# Substitutions in a Minibinder for the Phenylalanine–tRNA Ligase Beta Subunit

The target is the beta subunit of phenylalanine–tRNA ligase from Gammaproteobacteria, possibly a single domain of it.

Target sequence: MQKFGIKGKPIVCEILASAIAERPVTQAGEISKFPANNRDIAVVVDESVPAGEVLEACRKAGGNKLVAVNLFDVYRGSNLESGKKSLAISLTVQDNEKTLEENEINAVIQAVLAELATRFNAVLRD

Starting binder, a minibinder: MIVYFPSDVDVERVMRLVREYVPVRISVELLPDGGFRFTFEDASEEDREIILEIIRDNFGNFHN

The two are predicted to dock like this:
């Protein structure tokens, strides 16, 4: 019988309240920020795929215009094939030098979806 | 309420464990350094204490 060690190492987490307070450093006077564009996607992946890896893949594929990646739901409802889960991800697209056109925003989203399909066999759930 | 986790945290386990006890909306942002920022939206003071206890009990000790 193999030993039962579900977690061989404790997970160490720090709550950094001071780091939170230090992030909102004064941003007075800078108005060059152009509109941020938010698009939500839902992708179906195998249960074994860690959501954190999916988020990192989004960041990498979206490049400099992808300024935020947020996971806001994990769905395991009856409409999904056994062993699958759906990740609802908010993608925030912005360029510091111009207002992005719709086709430019869509190009970032499609790059993300293509990467997720390649790396995780992710399928868009709509 | 905002809680930061290192890049190796099991994001889904945090979400699942908290949602088992508290009906709070959770969003998780991937940070530039690879860590994660969890936002527990509209959490009451009571809910925040419950969430912190869950995190402490399941993800190790914290210090400020």
């Amino acid at each position: 019988m193999q030993k039962f060690g579900i977690k061989g190492k404790p997970i160490v987490c720090e709550i950094l309240a001071s780091a939170i307070a230090e992030r909102p450093v004064t941003q007075a006077g800078e108005i060059s920020k152009f509109p941020a564009n938010n698009r939500d996607i839902a992708v179906v992946v195998d249960e074994s795929v860690p959501a954190g890896e999916v988020l990192e893949a989004c960041r990498k594929a979206g490049g400099n215009k992808l300024v935020a990646v947020n996971l806001f739901d994990v769905y395991r409802g009856s409409n999904l094939e056994s062993g699958k889960k759906s990740l609802a991800i908010s993608l925030t697209v912005q360029d510091n030098e111009k207002t992005l056109e719709e086709n430019e925003i869509n190009a970032v989203i499609q790059a993300v979806l293509a990467e997720l399909a390649t790396r995780f066999n992710a399928v868009l759930r709509d | 309420m905002i809680v930061y986790f290192p890049s190796d945290v099991d994001v889904e386990r945090v979400m699942r464990l908290v949602r088992e006890y508290v009906p709070v909306r959770i969003s998780v942002e991937l940070l530039p350094d690879g860590g994660f920022r969890f936002t527990f939206e509209d959490a009451s003071e009571e809910d925040r204490e419950i969430i912190l206890e869950i995190i402490r009990d399941n993800f190790g000790n914290f210090h400020n």

All structures here are modelled, and every binding effect is a prediction made by scoring those modelled interfaces, not a measurement.

## Helix 1, strand 2 and the loop after it

The first candidate carries three substitutions in the binder: valine 11 to isoleucine, valine 24 to isoleucine and proline 32 to lysine. Val11, on helix 1, only grazes the target's Gly52 and Leu71. Val24 sits in a loop away from the target, and Pro32, in the loop after strand 2, lightly meets the target's Arg59. The variant is thought to leave this binder better able to bind the target, so it becomes the baseline. Ile11 now rests firmly against target Ala51 and Leu71, and the backbone of Lys32 hydrogen-bonds to Arg59. The larger greasy side chain at 11 probably helps, though the three changes were not separated.

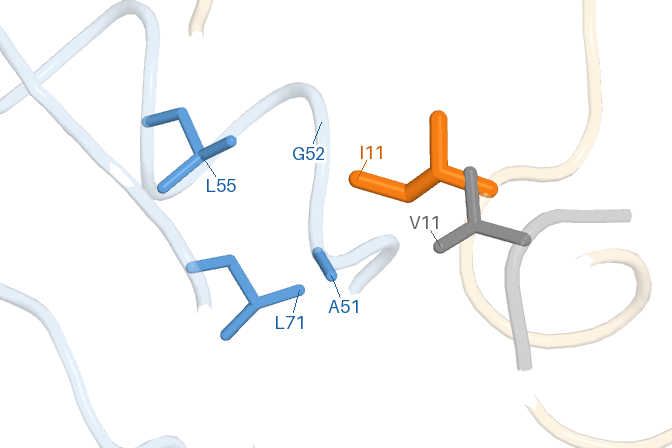
Valine 11 to isoleucine, with the old side chain in gray, the new one in orange and the target's Ala51, Gly52, Leu55 and Leu71 in blue. Here and below, any dashes link polar atoms that lie close in one sampled model; only those that persist from model to model count as bonds in the text.

The next candidate changes isoleucine 24 to valine, serine 27 to threonine and lysine 32 to proline. Ser27, on strand 2, skims target Asn70, Leu71 and Phe72; Ile24 touches nothing, and Lys32 holds Arg59 through its backbone. Predicted binding verdict, with all three in the binder: steady. The baseline stays. Thr27 sits closer against Asn70, and Pro32 keeps the backbone hydrogen bond to Arg59. Because that bond does not use the side chain, proline can plausibly stand in for lysine.

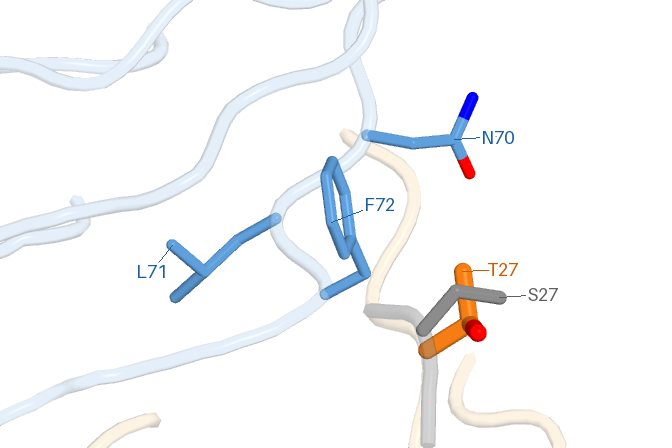
Serine 27 to threonine, beside target Asn70, Leu71 and Phe72.

Next come lysine 32 to arginine, isoleucine 50 to arginine and glutamate 53 to arginine. Lys32 makes its backbone bond to target Arg59, while positions 50 and 53, on helix 2, have no lasting contact with the target. With these substitutions, the binder is expected to bind about as tightly, and the baseline is kept. Arg32 preserves the bond, and the two new helix 2 arginines still reach nothing. Lysine and arginine carry the same charge, which fits the lack of change at 32.

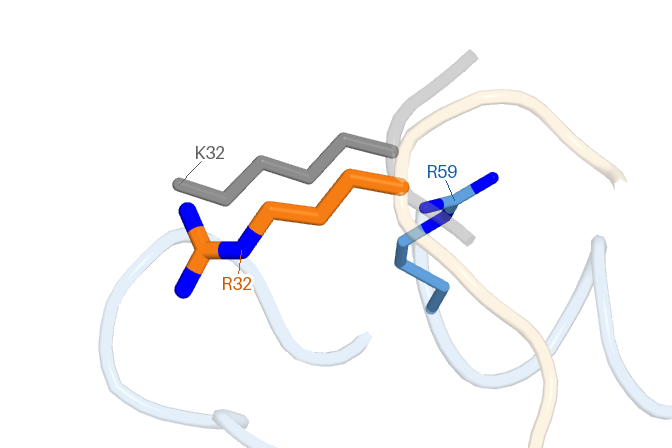
Lysine 32 to arginine, near target Arg59.

Another candidate combines glutamate 29 to tyrosine, lysine 32 to glutamate and glutamate 53 to methionine. Glu29, on strand 2, lies against target Asn70; Lys32 bonds to Arg59 as before; Glu53 is out of contact. Introduced into the baseline, the trio is predicted to produce a loss in binding to the target, and it is set aside. Tyr29 gains target Ala68 while keeping Asn70, but Glu32 only brushes Arg59 and its backbone bond is gone. That lost bond may matter, though the substitutions were made together.

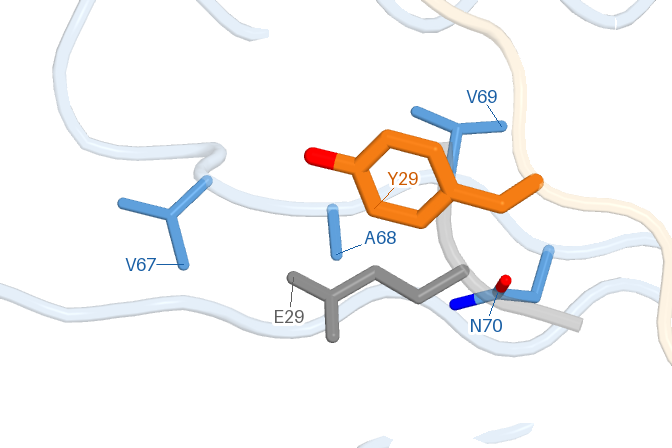
Glutamate 29 to tyrosine, with target Val67, Ala68, Val69 and Asn70.

## Position 11 and the edge of strand 2

This candidate changes isoleucine 11 to glutamine, isoleucine 26 to methionine and leucine 52 to arginine. Ile11 nestles against target Ala51 and Leu71, Ile26 lightly meets Leu71 and Phe72, and Leu52, on helix 2, is out of contact. The variant is thought to leave this binder much less able to bind the target; the baseline remains. Gln11's side chain hydrogen-bonds to the backbone of target Gly52, but the packing against Ala51 and Leu71 disappears. A polar side chain probably suits this greasy patch poorly, although Met26 and Arg52 may share the blame.

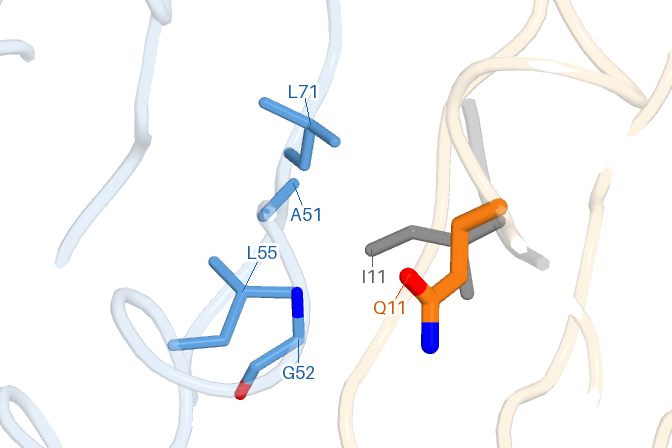
Isoleucine 11 to glutamine, with target Ala51, Gly52, Leu55 and Leu71.

Strand 2 is altered next, with leucine 30 to glutamine, alongside glutamate 49 to tyrosine and leucine 52 to phenylalanine on helix 2. Leu30 covers target Leu55, Glu56 and Arg59 and pairs backbone to backbone with Val69; Glu49 and Leu52 touch nothing. Predicted binding verdict, with the three in the binder: worsened. The baseline stands. Gln30 reaches only Glu56, including a side-chain hydrogen bond to its backbone, and the backbone bonds from Leu31 and Lys32 to Arg59 vanish. New contacts from Tyr49 to target Ile6 and from Phe52 to target Val12 do not appear to compensate. Polar glutamine is likely a weaker partner for Leu55.

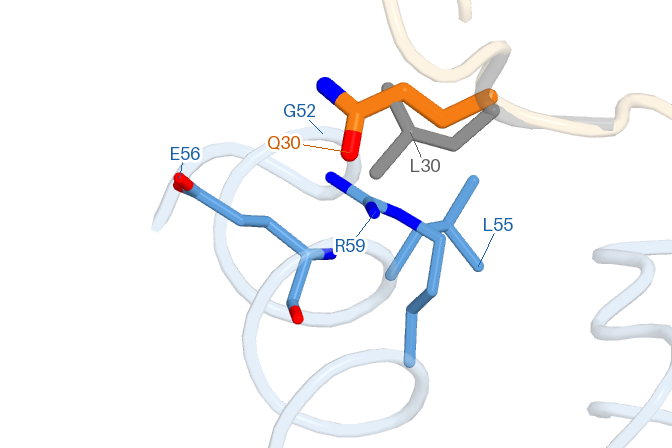
Leucine 30 to glutamine, the old binder laid onto the new pose, with target Gly52, Leu55, Glu56 and Arg59.

The following candidate has isoleucine 11 to phenylalanine, isoleucine 26 to methionine and leucine 31 to tryptophan. Ile11 and Ile26 make the contacts described above, and Leu31, on strand 2, bonds through its backbone to target Arg59. With these substitutions, the binder is expected to bind much less tightly, and the baseline is unchanged. Phe11 still covers Ala51 and Leu71 and adds Gly52, so contacts at 11 do not explain the loss. Trp31, however, has no lasting contact, and Leu30 loses its backbone pairing with Val69. The bulk of tryptophan may disturb this edge, but that is not isolated.

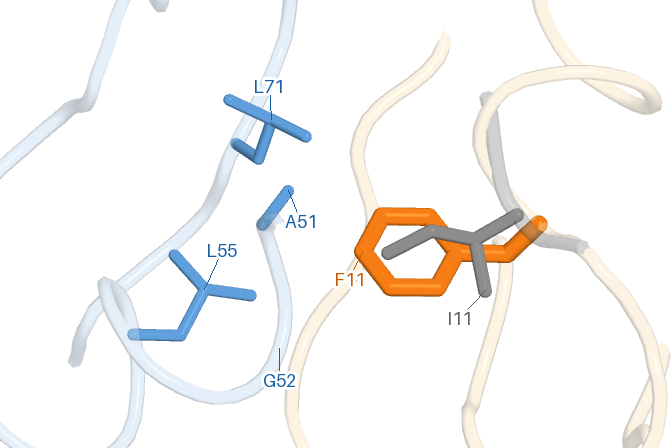
Isoleucine 11 to phenylalanine, the old binder laid onto the new pose, with target Ala51, Gly52, Leu55 and Leu71.

Position 31 changes again, leucine to phenylalanine, together with isoleucine 55 to arginine and aspartate 57 to glutamate on helix 2. Leu31 has its backbone bond to target Arg59, Ile55 grazes target Leu16, and Asp57 is out of contact. Introduced into the baseline, the set is predicted to produce a large loss in binding to the target, and it is not carried forward. Phe31 makes no steady contact, Lys32 also loses its bond to Arg59, and Arg55 no longer meets Leu16. Losing both backbone bonds to Arg59 is a plausible cause.

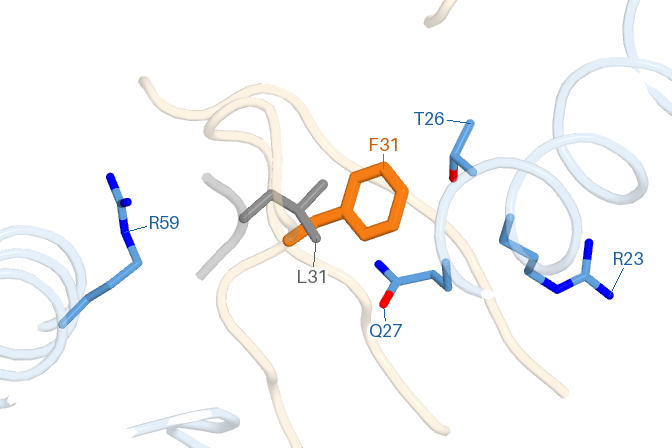
Leucine 31 to phenylalanine, with target Arg23, Thr26, Gln27 and Arg59.

## The charged face of helix 1, and the binder's tail

Now glutamate 12 becomes tyrosine, arginine 56 leucine and phenylalanine 62 isoleucine. Glu12, on helix 1, forms salt bridges with target Arg76 and Lys85 and a side-chain hydrogen bond to the backbone of Ala51, but lies near like-charged Glu47. Arg56 leans on target Cys13, and Phe62 on target Val12. The variant is thought to leave this binder about as able to bind the target, so the baseline holds. Tyr12 gives up the salt bridges and lies against target Val74, Lys85 and Leu87, while Leu56 and Ile62 lose their contacts. Aromatic packing may offset the lost charge pairing.

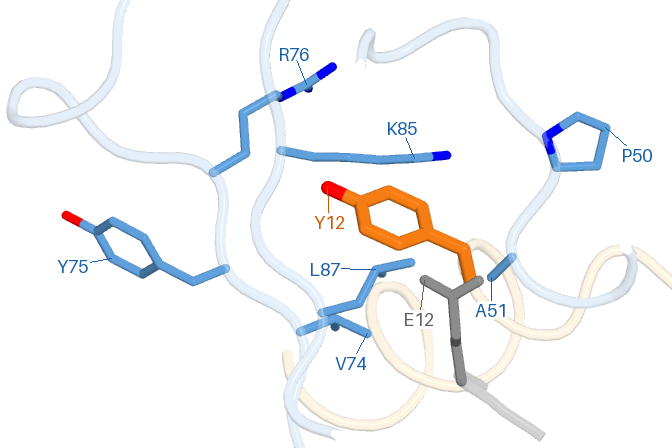
Glutamate 12 to tyrosine, with target Pro50, Ala51, Val74, Tyr75, Arg76, Lys85 and Leu87.

The tail is changed again with phenylalanine 62 to tyrosine, plus glutamate 53 to proline. Phe62 rests on target Val12; Glu53 touches nothing. Predicted binding verdict, with both in the binder: steady. The baseline stays. Tyr62 no longer holds Val12 and Pro53 remains out of contact, which suggests that the Val12 contact contributes little.

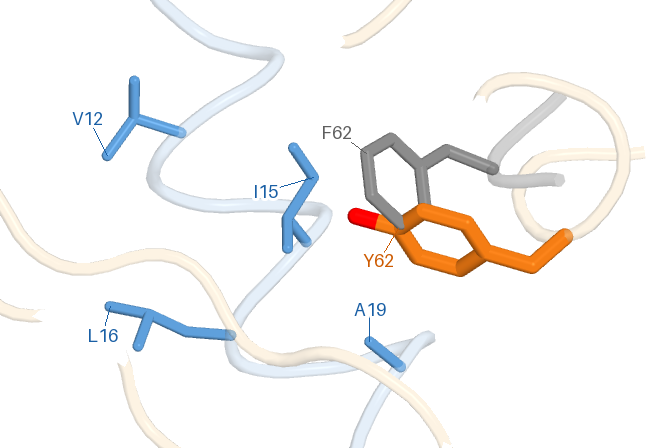
Phenylalanine 62 to tyrosine, with target Val12, Ile15, Leu16 and Ala19.

## Strands 2 and 3 beside helix 1

Two strand positions change together: valine 28 to phenylalanine and phenylalanine 36 to valine. Val28, on strand 2, pairs backbone to backbone with target Leu71, and Phe36, on strand 3, covers target Gly52. With this pair, the binder is expected to bind much less tightly, and the baseline is retained. The model does not settle on a dependable arrangement, so there are no new contacts to interpret. The added size at 28 or the lost aromatic ring at 36 could be responsible.

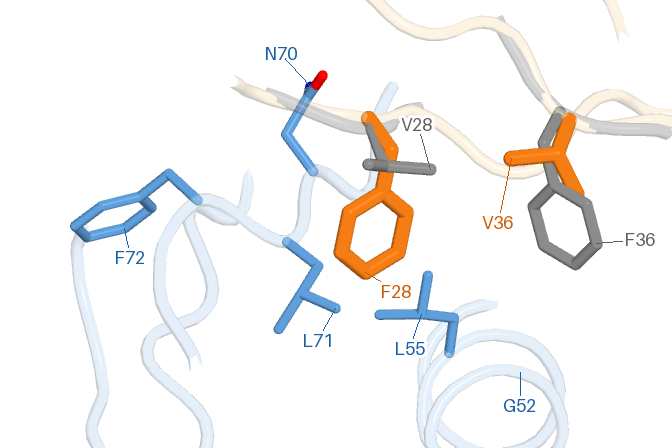
Valine 28 to phenylalanine and phenylalanine 36 to valine, laid onto the earlier design's pose, with target Gly52, Leu55, Asn70, Leu71 and Phe72.

The next candidate pairs methionine 15 to phenylalanine with valine 28 to alanine. Met15, on helix 1, sits against target Leu71, and Val28 pairs with the same residue through its backbone. Introduced into the baseline, the pair is predicted to produce a gain in binding to the target, and it becomes the new baseline. Phe15 covers Phe72 as well as Leu71, and Ala28 keeps its backbone pairing, though Phe36 loses Gly52. An aromatic side chain beside Phe72 is a likely benefit, but the two changes were not tested apart.

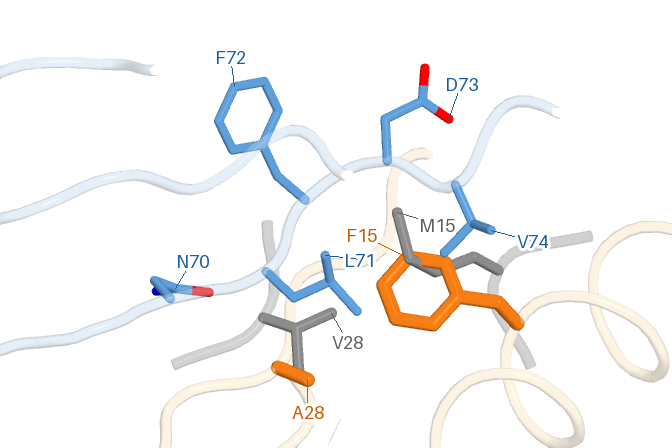
Methionine 15 to phenylalanine and valine 28 to alanine, with target Asn70, Leu71, Phe72, Asp73 and Val74.

Strand 3 follows, with phenylalanine 36 to tyrosine and, on helix 2, glutamate 45 to methionine. Phe36 now only skims target Gly52 and Leu55, and Glu45 is out of contact. The variant is thought to leave this binder about as able to bind the target, and the baseline stands. Tyr36 makes the same light contacts and Met45 none, consistent with one aromatic ring replacing another.

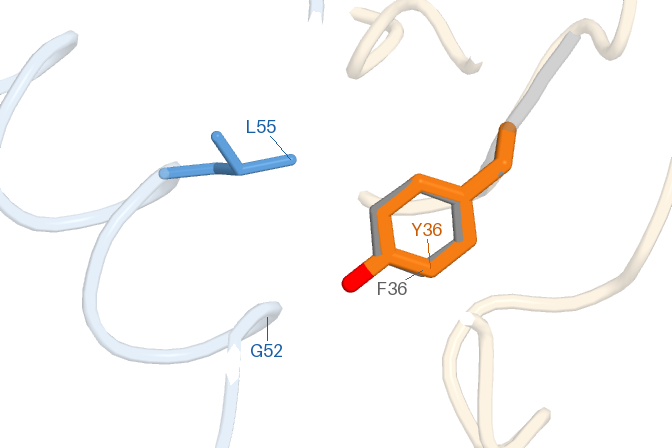
Phenylalanine 36 to tyrosine, the old binder laid onto the new pose, with target Gly52 and Leu55.

## Strand 2 and positions outside the contact surface

Here glutamate 20 becomes arginine, serine 27 asparagine and glycine 35 serine. Ser27 lies against target Phe72; Glu20, on helix 1, and Gly35, on strand 3, have no steady contact. Predicted binding verdict, with all three in the binder: improved. This candidate becomes the baseline. Asn27 only skims Asn70, Leu71 and Phe72, and neither Arg20 nor Ser35 reaches the target, so the contacts do not explain the gain.

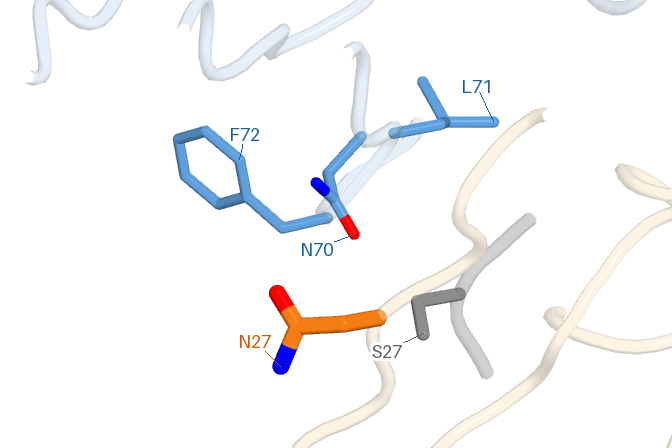
Serine 27 to asparagine, with target Asn70, Leu71 and Phe72.

The next substitutions are aspartate 8 to serine, leucine 52 to methionine and glycine 60 to histidine, at positions that all lack steady target contact. With them, the binder is expected to bind more tightly, and the baseline moves to this candidate. The new side chains make no steady contact either, so the cause stays open.

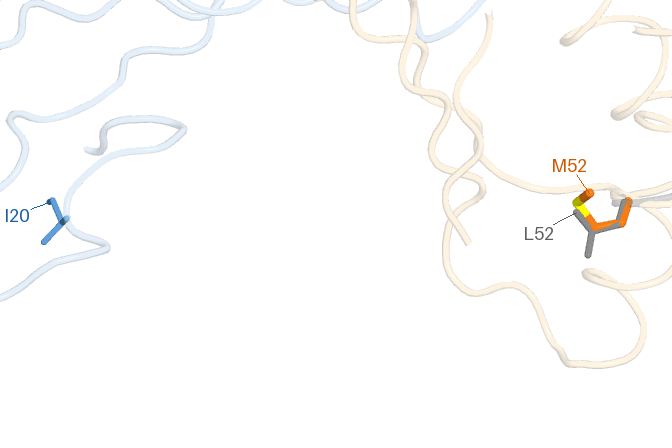
Leucine 52 to methionine, with target Ile20.

Another candidate changes glutamate 29 to glutamine, aspartate 33 to asparagine and glutamate 46 to arginine. Glu29 rests on target Asn70, Asp33 grazes target Arg59, and Glu46 touches nothing. Introduced into the baseline, the set is predicted to produce no net change in binding to the target, and the baseline is kept. Gln29 and Asn33 repeat the old contacts, and Arg46 makes none. Contact with polar Asn70 evidently does not require a charge at 29 in the model.

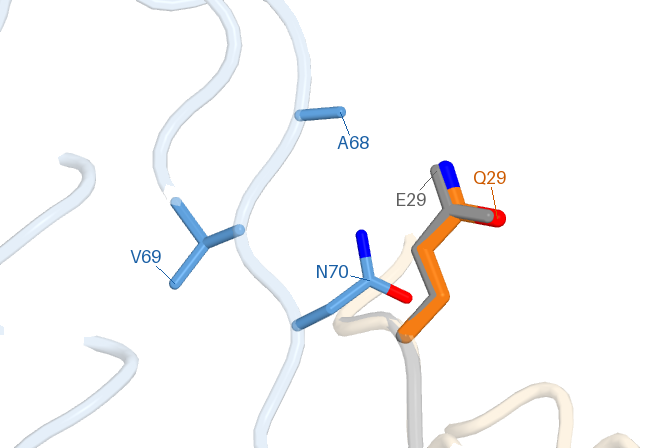
Glutamate 29 to glutamine, the old binder laid onto the new pose, with target Ala68, Val69 and Asn70.

## The resulting binder

The overall best is the baseline carrying Ser8, Met52 and His60, predicted to bind far better than the starting design.

Best binder: MIVYFPSSVDIERVFRLVRRYVPIRINAELLKDGSFRFTFEDASEEDREIIMEIIRDNFHNFHN

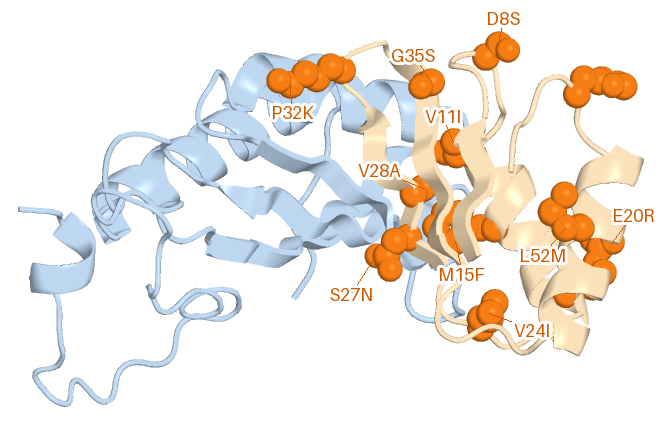
The whole complex, with the target in pale blue, the binder in pale orange and the side chains that differ from the start as orange spheres.

## What this target wants from a binder

The predictions favor a greasy face on helix 1. Isoleucine at 11 suits target Ala51 and Leu71; glutamine and phenylalanine there both came with large predicted losses, though always alongside other changes. Phenylalanine at 15 suits Leu71 and Phe72, in company with a small alanine at 28. Around that face, Glu12 answers Arg76 and Lys85, although tyrosine is tolerated, and Arg19, never varied, forms a salt bridge with Asp73.

Strand 2 should keep its backbone pairing with target Leu71 and Val69. Leucine is the favored choice at 30, over Leu55, and at 31, where phenylalanine and tryptophan accompanied large losses. At 32, lysine, arginine and proline all serve while the backbone bond to Arg59 holds; glutamate is best avoided. Glutamate or glutamine fits at 29, and an aromatic residue seems the safer choice at 36.

Changes outside the contact surface can also matter: those at 8, 52 and 60 came with a predicted gain that the contacts leave unexplained.